The starting design was a nanobody modelled against ThiS, a sulfur carrier protein from Bacillaceae, with its CDR3 lying along a strand near the target's C terminus.

The nanobody began as: QVQLVESGGGLVQAGDSLRLSCAASGRTDNIKYMGWFRQALGKEREFVAVIRWSNGSSYYTDSVKGRFTISRDNAKNTVYLQMNSLKPEDTAVYYCARWDKKEGSGPVVREVKIYWGQGTQVTVSS

The target sequence was: MMIHVNGCQTNVPSDVRTMEQLMHYYELQAKSMIVELNKAIVNKDKYASTSLQNGDCIEFVHFVGGG

Predicted complex (target, then binder):
């Protein structure tokens, strides 16, 4: 399956079908993070029920503390 | 220089409403998200709400869903938090937060710096 992550086209295994599975594939355990699917912020409790499709655009944005 | 100025905090009673504002300045064409965190006495700062600057897509922590509404005015570079049905457990210092476009590291995850306001106290008495 072909998707875009942070603007970069990438292929993921065909058994990666949900946002939760994608986050496990990249080893992104639940932390202080904004997750977008096609410019819509995805609620954390919806990660397991959010299906991915060919051509989906995902952004993972991790907070870090700032000044 | 990025600056965030919060206003609108105060002392209210349970069940009341309050509206917070945060005006952003400095490189405001770079704003990707703005949002709100809060810190109660003796606790760590926690996420409350965030809004995507370009399209208004928003996300809330579970404890405030249905009671709080985040909104923005792009022309004024201002984010708002409308807080309805306030409860004593909402008592905290509320901090405005800003994330800018294209700051981060790594091709999979963007690690971005959060710019913080000074905070505004909200106290809800029973």
């Amino acid at each position: 399956m072909m998707i875009h992550v942070n603007g970069c086209q990438t292929n993921v295994p065909s058994d990666v079908r949900t946002m939760e599975q994608l986050m496990h594939y990249y080893e992104l355990q639940a932390k202080s993070m904004i997750v977008e699917l096609n410019k819509a912020i995805v609620n954390k409790d919806k990660y397991a029920s959010t299906s991915l499709q060919n051509g989906d655009c995902i952004e993972f944005v991790h907070f870090v503390g700032g000044g | 220089q990025v600056q965030l100025v919060e206003s609108g905090g105060g002392l209210v009673q349970a069940g009341d409403s309050l509206r917070l504002s945060c005006a952003a300045s400095g490189r405001t064409d770079n704003i990707k998200y703005m949002g709100w965190f809060r810190q109660a006495l003796g606790k760590e700062r926690e996420f409350v709400a965030v809004i995507r600057w370009s399209n208004g897509s928003s996300y809330y922590t579970d404890s405030v869903k249905g009671r709080f509404t985040i909104s923005r005015d792009n022309a004024k570079n201002t984010v708002y938090l409308q807080m309805n049905s306030l409860k004593p457990e909402d008592t905290a210092v509320y901090y405005c937060a800003r994330w800018d476009k294209k700051e981060g590291s790594g091709p999979v995850v963007r690690e971005v710096k959060i710019y913080w306001g000074q905070g505004t106290q909200v106290t809800v008495s029973s």

Numbering runs sequentially along each chain rather than by an antibody scheme. In CDR3, Arg110 and Val112 paired backbone to backbone with target Phe60, His62 and Val64, while Val109 sat among target Leu28, Met33, Phe60 and His62. CDR1 and CDR2 covered a neighbouring patch, where Tyr33 and Arg52 both engaged target Glu36. Every structure and outcome here came from computation, and none was measured in an experiment. Each mutant was compared with the template, meaning the best design so far.

The first mutant, S57D+G106W, ranked worse than the starting design. Ser57 had hydrogen-bonded to the backbone of target Ile41, and Gly106 had only grazed target Asn6. The mutant could not be placed reliably, so either the new charge or the bulky ring might have been responsible.

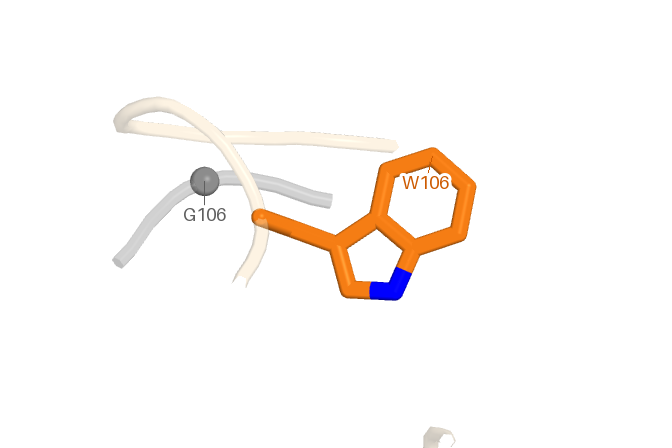
G106W is shown with the mutant laid onto the earlier pose and no target residue near enough to draw; close-ups use gray for old side chains, orange for new ones and blue for the target. Dashes in these pictures mark polar contacts in a single prediction; the text goes by what most predictions agree on, which may be fewer bonds.

Y59I+P107L+I114K ranked about level with the template and was not kept. Ile59 rested on target Ile41 and Asn43 as the tyrosine had, and position 107 stayed peripheral. Lys114 still lay against target Phe63, presumably through its aliphatic stem, and added backbone bonds to target Val64 and Gly66, without a net benefit.

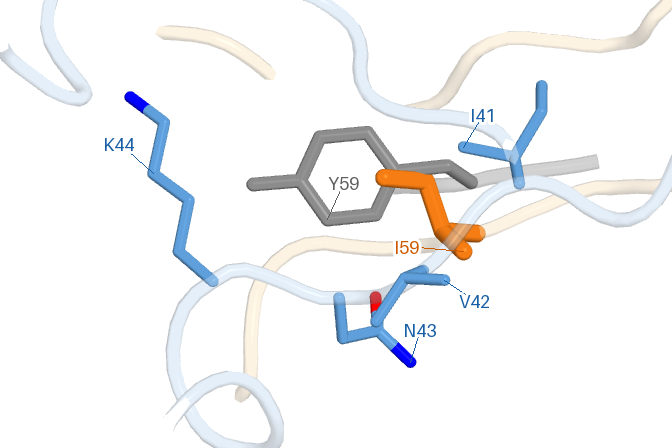
Y59I is shown with target Ile41, Val42, Asn43 and Lys44.

N55T+G106A was expected to hurt. Asn55 had donated a hydrogen bond to the backbone of target Lys39, which a shorter, branched threonine might not reach. Alanine could also have restricted the loop at 106, and no dependable pose emerged to separate these ideas.

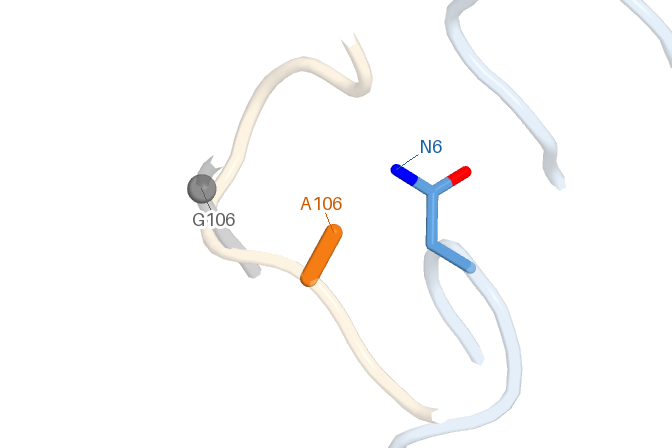
G106A is shown near target Asn6, with the mutant laid onto the earlier pose.

Y33L+S57I ranked far worse. Tyr33 had done two jobs, packing against target Ile34, Glu36 and Ile41 and hydrogen-bonding to that glutamate. Leucine offered neither ring nor hydroxyl, and isoleucine removed the hydroxyl at 57 too. The mutant's placement was uncertain, but losing both polar anchors was a plausible cause.

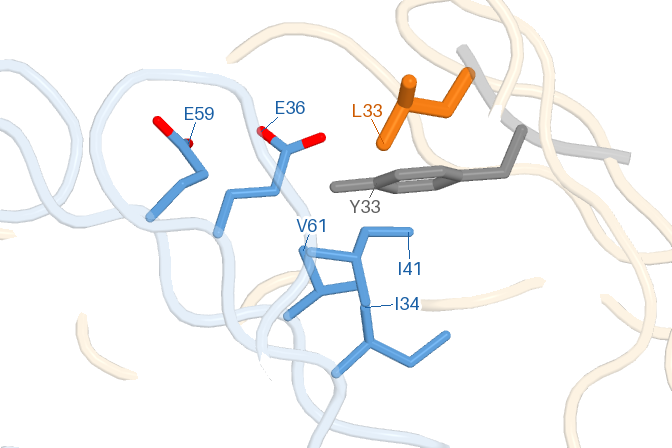
Y33L is shown with target Ile34, Glu36, Ile41, Glu59 and Val61.

S57E+R110Y was inferior by the score. Besides pairing with the target strand, Arg110 had leaned on target Asn6 and Val61 and bonded to the Asn6 backbone. A rigid ring may have fitted poorly there, or glutamate may have failed to replace the Ser57 hydrogen bond. Without a trustworthy pose, both remained guesses.

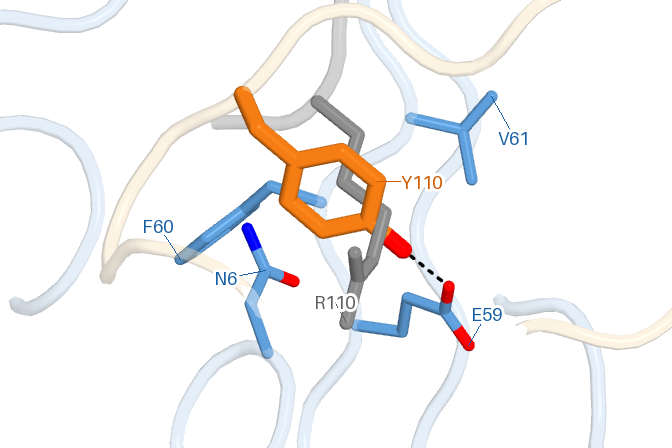
R110Y is shown with target Asn6, Glu59, Phe60 and Val61.

K32Y+S57G also ranked worse. Lys32 had formed a salt bridge with target Glu59, which a neutral tyrosine could not reproduce, and glycine left no side chain to reach the backbone of target Ile41. Again the complex was poorly defined, and either loss could have mattered.

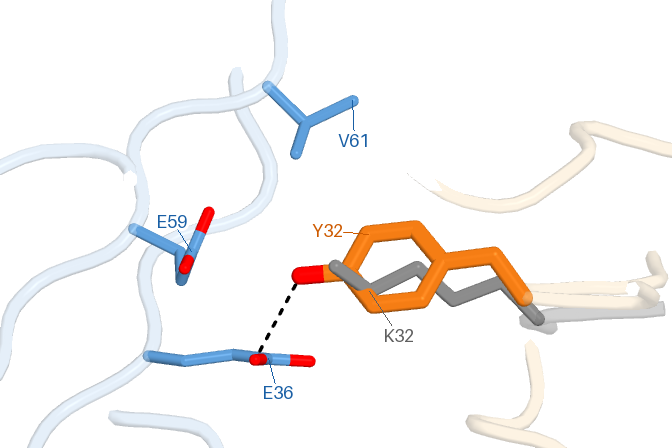
K32Y is shown with target Glu36, Glu59 and Val61.

G106A+R110Q was essentially tied by the score, so the template stayed. Gln110 gave up the bond to the backbone of target Asn6 but preserved the packing and strand pairing, suggesting that arginine itself was dispensable. Ala106 still just brushed Asn6, and its tolerance here cast suspicion on N55T in the earlier pair.

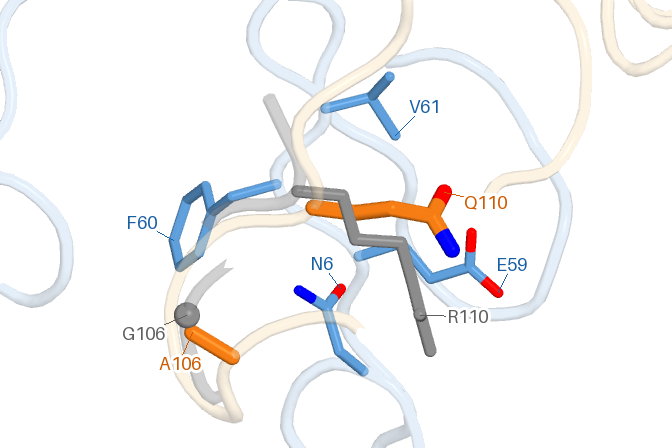
R110Q+G106A is shown with target Asn6, Glu59, Phe60 and Val61.

R52N+S57R+Y59M was expected to hurt greatly. Arg52 had made a salt bridge with target Glu36 and lain against target Lys39, while Ser57 and Tyr59 both met target Ile41. No convincing pose survived this rewriting of CDR2. Removing the glutamate's charged partner may have contributed, although nothing isolated that effect.

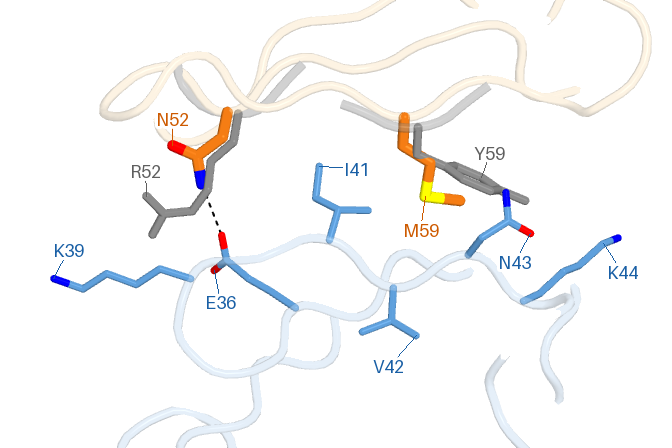
Y59M+R52N is shown with target Glu36, Lys39, Ile41, Val42, Asn43 and Lys44.

Y59A+V108R ranked better and became the template. Ala59 still touched target Ile41 and Asn43, and its neighbours gained contacts: binder Val50 and Arg52 now packed against Ile41, and the backbone of binder Tyr60 bonded to Asn43. Perhaps the smaller side chain let CDR2 settle closer. Arg108 retained the valine's backbone bond to target Asn6 and its contact with target Tyr26, whose aromatic ring could suit an arginine. Since the substitutions arrived together, neither could claim the gain alone.

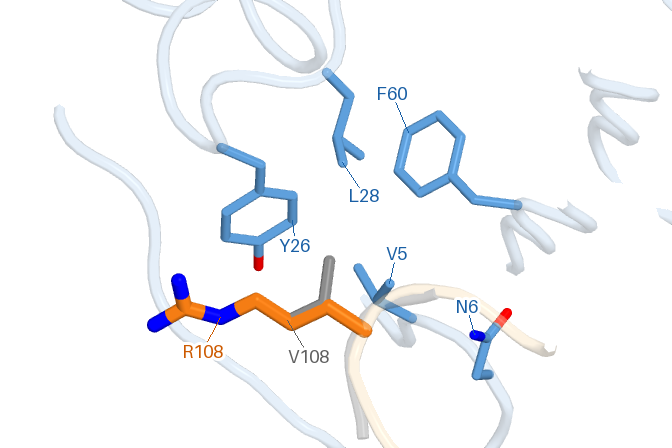
V108R is shown with target Val5, Asn6, Tyr26, Leu28 and Phe60.

S57D+W99L was inferior to this new template by the score. Asp57 kept a bond to the backbone of target Ile41 and also touched target Ala40, but Arg52 lost its contact with Ile41, as did Ala59 with target Asn43. Leu99 held target Phe63 while giving up the tryptophan's reach to target Ile34. The cost could have come from a disturbed CDR2 or from leucine's fit.

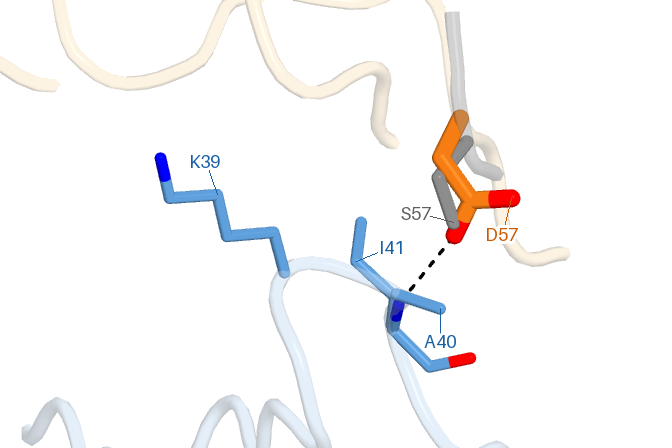
S57D is shown with target Lys39, Ala40 and Ile41.

V112A+K113Y was expected to help, and both substitutions were carried forward. Ala112 no longer touched target Val61, yet its backbone remained paired with target His62 and Val64. Where Lys113 had met only target Gly66, Tyr113 covered Val64 as well. Elsewhere, Lys32 picked up Val61 and Tyr115 reached Gly66, while framework Phe37 left target Phe63. A small residue beside a broad ring may have fitted this end of the strand more comfortably.

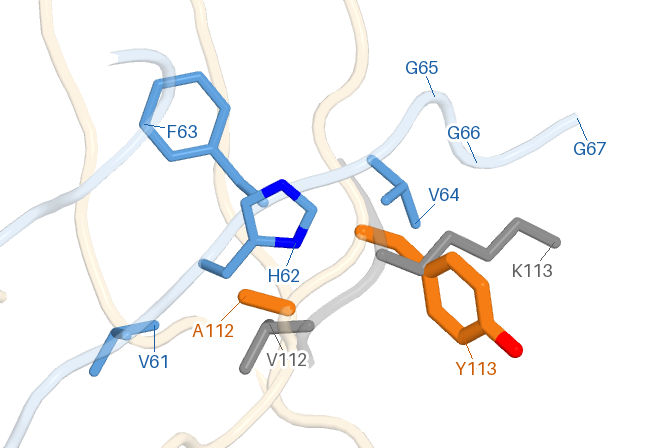
V112A+K113Y is shown with the target stretch from Val61 through Gly67.

Y33V+A59P+I114F ranked far worse. In the template, Tyr33 spanned target Ile34, Glu36, Ile41 and Val61, Ala59 sat on target Ile41 and Asn43, and Ile114 lay against target Phe63. The mutant had no reliable placement. Losing the tyrosine was one likely burden, although proline could have distorted the CDR2 strand and phenylalanine could have crowded Phe63.

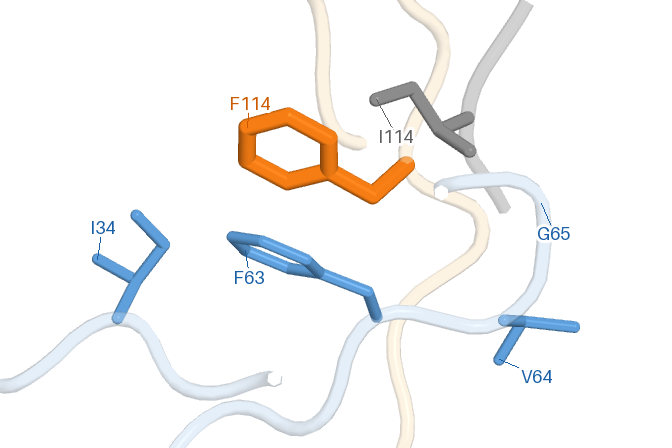
I114F is shown with target Ile34, Phe63, Val64 and Gly65.

Y113F+I114V was expected to hurt. Phe113 still covered target Val64 and Gly66, and Val114 kept both its contact with target Phe63 and its backbone bonds. Only a hydroxyl and a methyl group had been trimmed, and the contacts did not explain the decline.

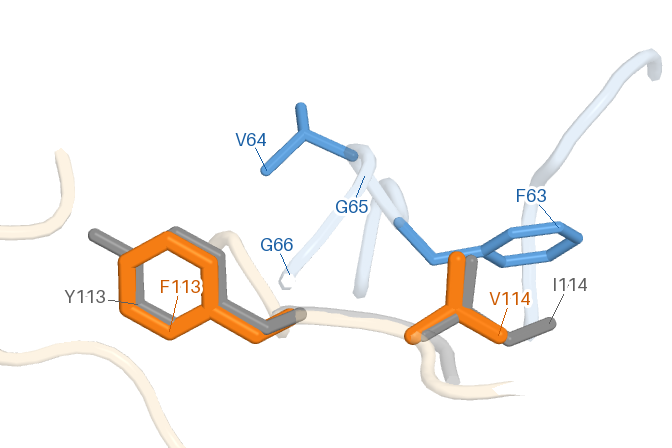
I114V+Y113F is shown with target Phe63, Val64, Gly65 and Gly66.

S105R+R110N ranked about the same and was set aside. Ser105 had made no lasting contact, and arginine merely skimmed target Asn6 and Gly7. By now Arg110 had a salt bridge to target Glu59; Asn110 replaced it with a hydrogen bond and maintained the strand pairing. Once more, a neutral amide seemed sufficient there.

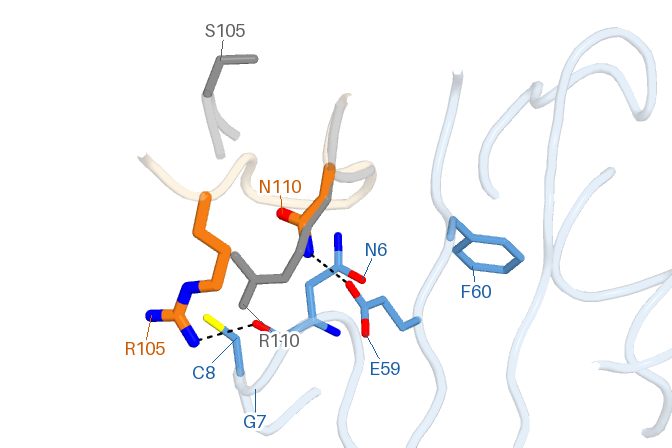
R110N+S105R is shown with target Asn6, Gly7, Cys8, Glu59 and Phe60.

Y33A+S58V+V109I was far inferior by the score. Ser58 had no regular partner, and isoleucine was a modest enlargement of Val109, which nestled against target Leu28, Phe60 and His62. Alanine, however, stripped away the Tyr33 ring and its bond to target Glu36. The pose was unresolved, but the resemblance to the other Tyr33 mutants pointed toward that loss.

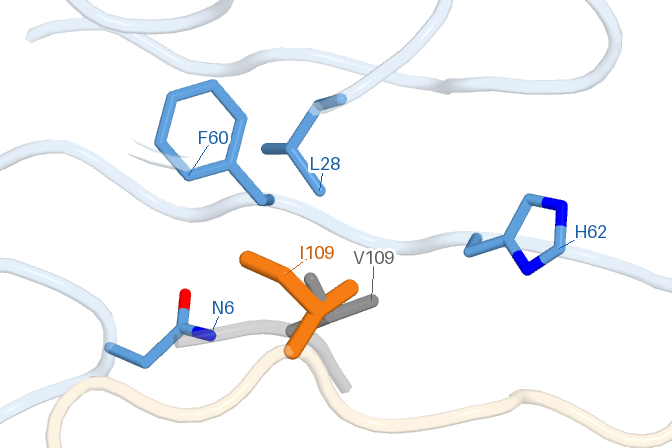
V109I is shown with target Asn6, Leu28, Phe60 and His62.

W99I+K102L+R110N was superior by the score and became the template. Ile99 kept target Phe63 and released target Ile34, just as leucine had, so losing that contact was not necessarily costly. Asn110 again exchanged the salt bridge to target Glu59 for a hydrogen bond, and Ala112 gained contact with Phe63. Position 102 had no persistent target partner before or after. Because R110N had appeared in a neutral mutant, the benefit may have involved the branched isoleucine or an effect of Leu102 on the loop, but the contacts did not settle it.

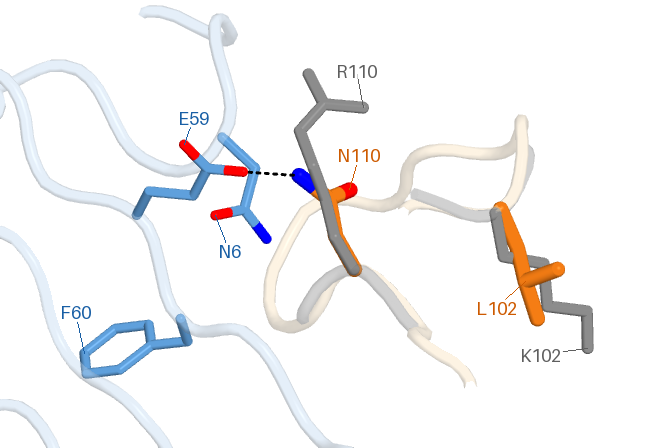
R110N+K102L is shown with target Asn6, Glu59 and Phe60.

N110G+A112V ranked far worse. Both positions kept their backbone pairing, but Gly110 lost the packing on target Asn6 and the bond to target Glu59. Val112 regained target Val61, while Tyr113 and Ile114 slipped off target Val64 and Phe63, respectively. Valine had served in earlier templates, so the missing side chain and added flexibility at 110 were the likelier problem, though both substitutions could have contributed.

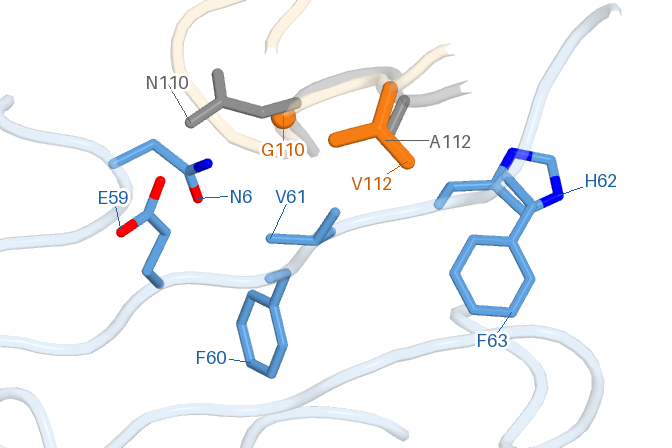
N110G+A112V is shown with target Asn6 and Glu59 through Phe63.

I99F+V109S was expected to hurt. Phe99 touched target Phe63 and recovered target Ile34, but Ser109 made none of the valine's contacts with target Leu28, Phe60 and His62. The flanking bonds, from Arg108 to target Asn6 and from Asn110 to target Glu59, also disappeared. A small polar residue probably left this largely hydrophobic patch unfilled and loosened its neighbours.

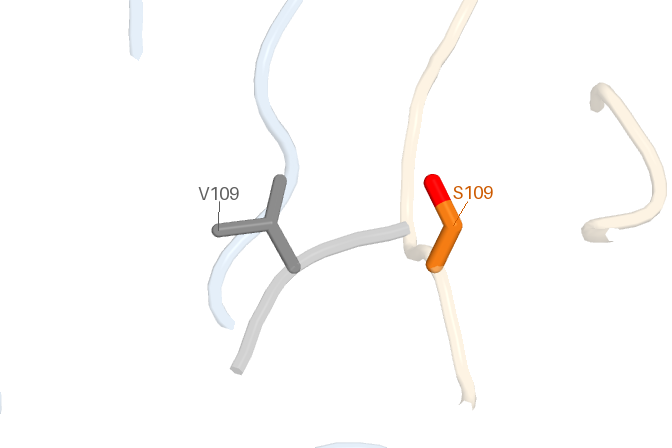
V109S is shown with the old binder laid onto the new pose and no target residue near enough to draw.

S57D+A112L ranked far worse. Ser57 had bonded to the backbone of target Ile41, and Ala112 had sat against target Phe63 within the paired strand. No credible pose was found. Since Asp57 had once been accommodated in a defined complex, crowding by Leu112 was a reasonable suspicion, but every mutant carrying that aspartate had fallen behind its template.

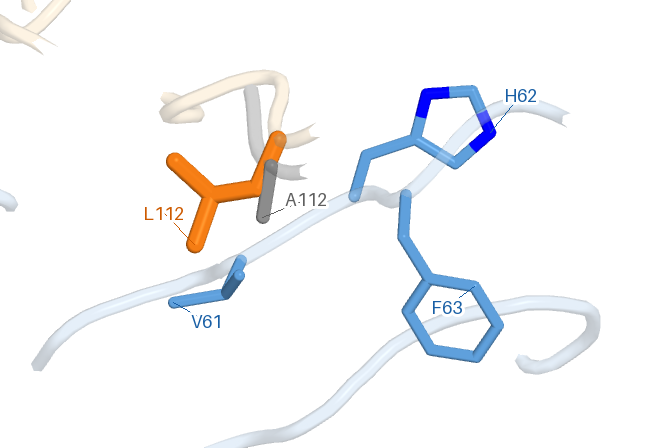
A112L is shown with target Val61, His62 and Phe63.

The best design overall therefore carried Y59A+W99I+K102L+V108R+R110N+V112A+K113Y. It ranked far better than the start, and its interface was predicted with confidence.

Its sequence was: QVQLVESGGGLVQAGDSLRLSCAASGRTDNIKYMGWFRQALGKEREFVAVIRWSNGSSAYTDSVKGRFTISRDNAKNTVYLQMNSLKPEDTAVYYCARIDKLEGSGPRVNEAYIYWGQGTQVTVSS

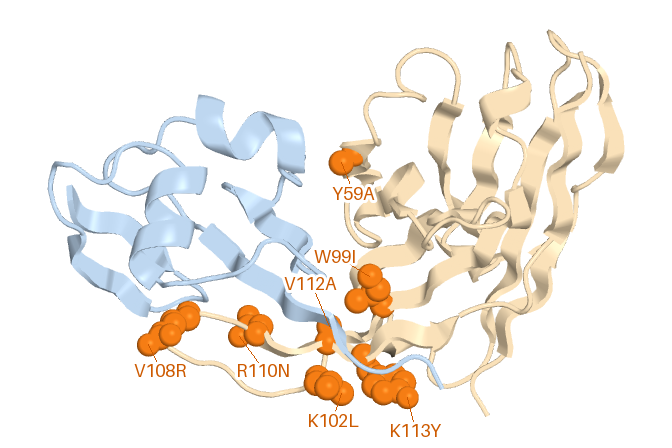
The whole final complex is shown with the target in pale blue, the binder in pale orange and the side chains that differ from the start as orange spheres.

So what did this target want from a binder? The predictions favored a CDR3 that paired with the target's C-terminal stretch, using the backbones of binder positions 110, 112 and 114 to meet target Phe60, His62, Val64 and Gly66. Along that stretch they favored a hydrophobic valine at 109, a hydrogen-bonding side chain at 110 that need not be charged, and a small alanine at 112 beside tyrosine at 113. Isoleucines at 99 and 114 gathered around target Phe63, and Arg108 lay against target Tyr26.

On the neighbouring patch, the predictions favored keeping Tyr33 over target Ile34, Glu36 and Ile41, with Lys32 and Arg52 answering the negative charges of target Glu59 and Glu36. They also favored small polar residues at 55 and 57 to bond with the target backbone, and alanine at 59. The changes to avoid appeared to be replacing Tyr33 or Ser57, making 109 polar, reducing 110 to glycine and enlarging 112. Because every mutant combined substitutions, each of these preferences remained an inference about predicted binding.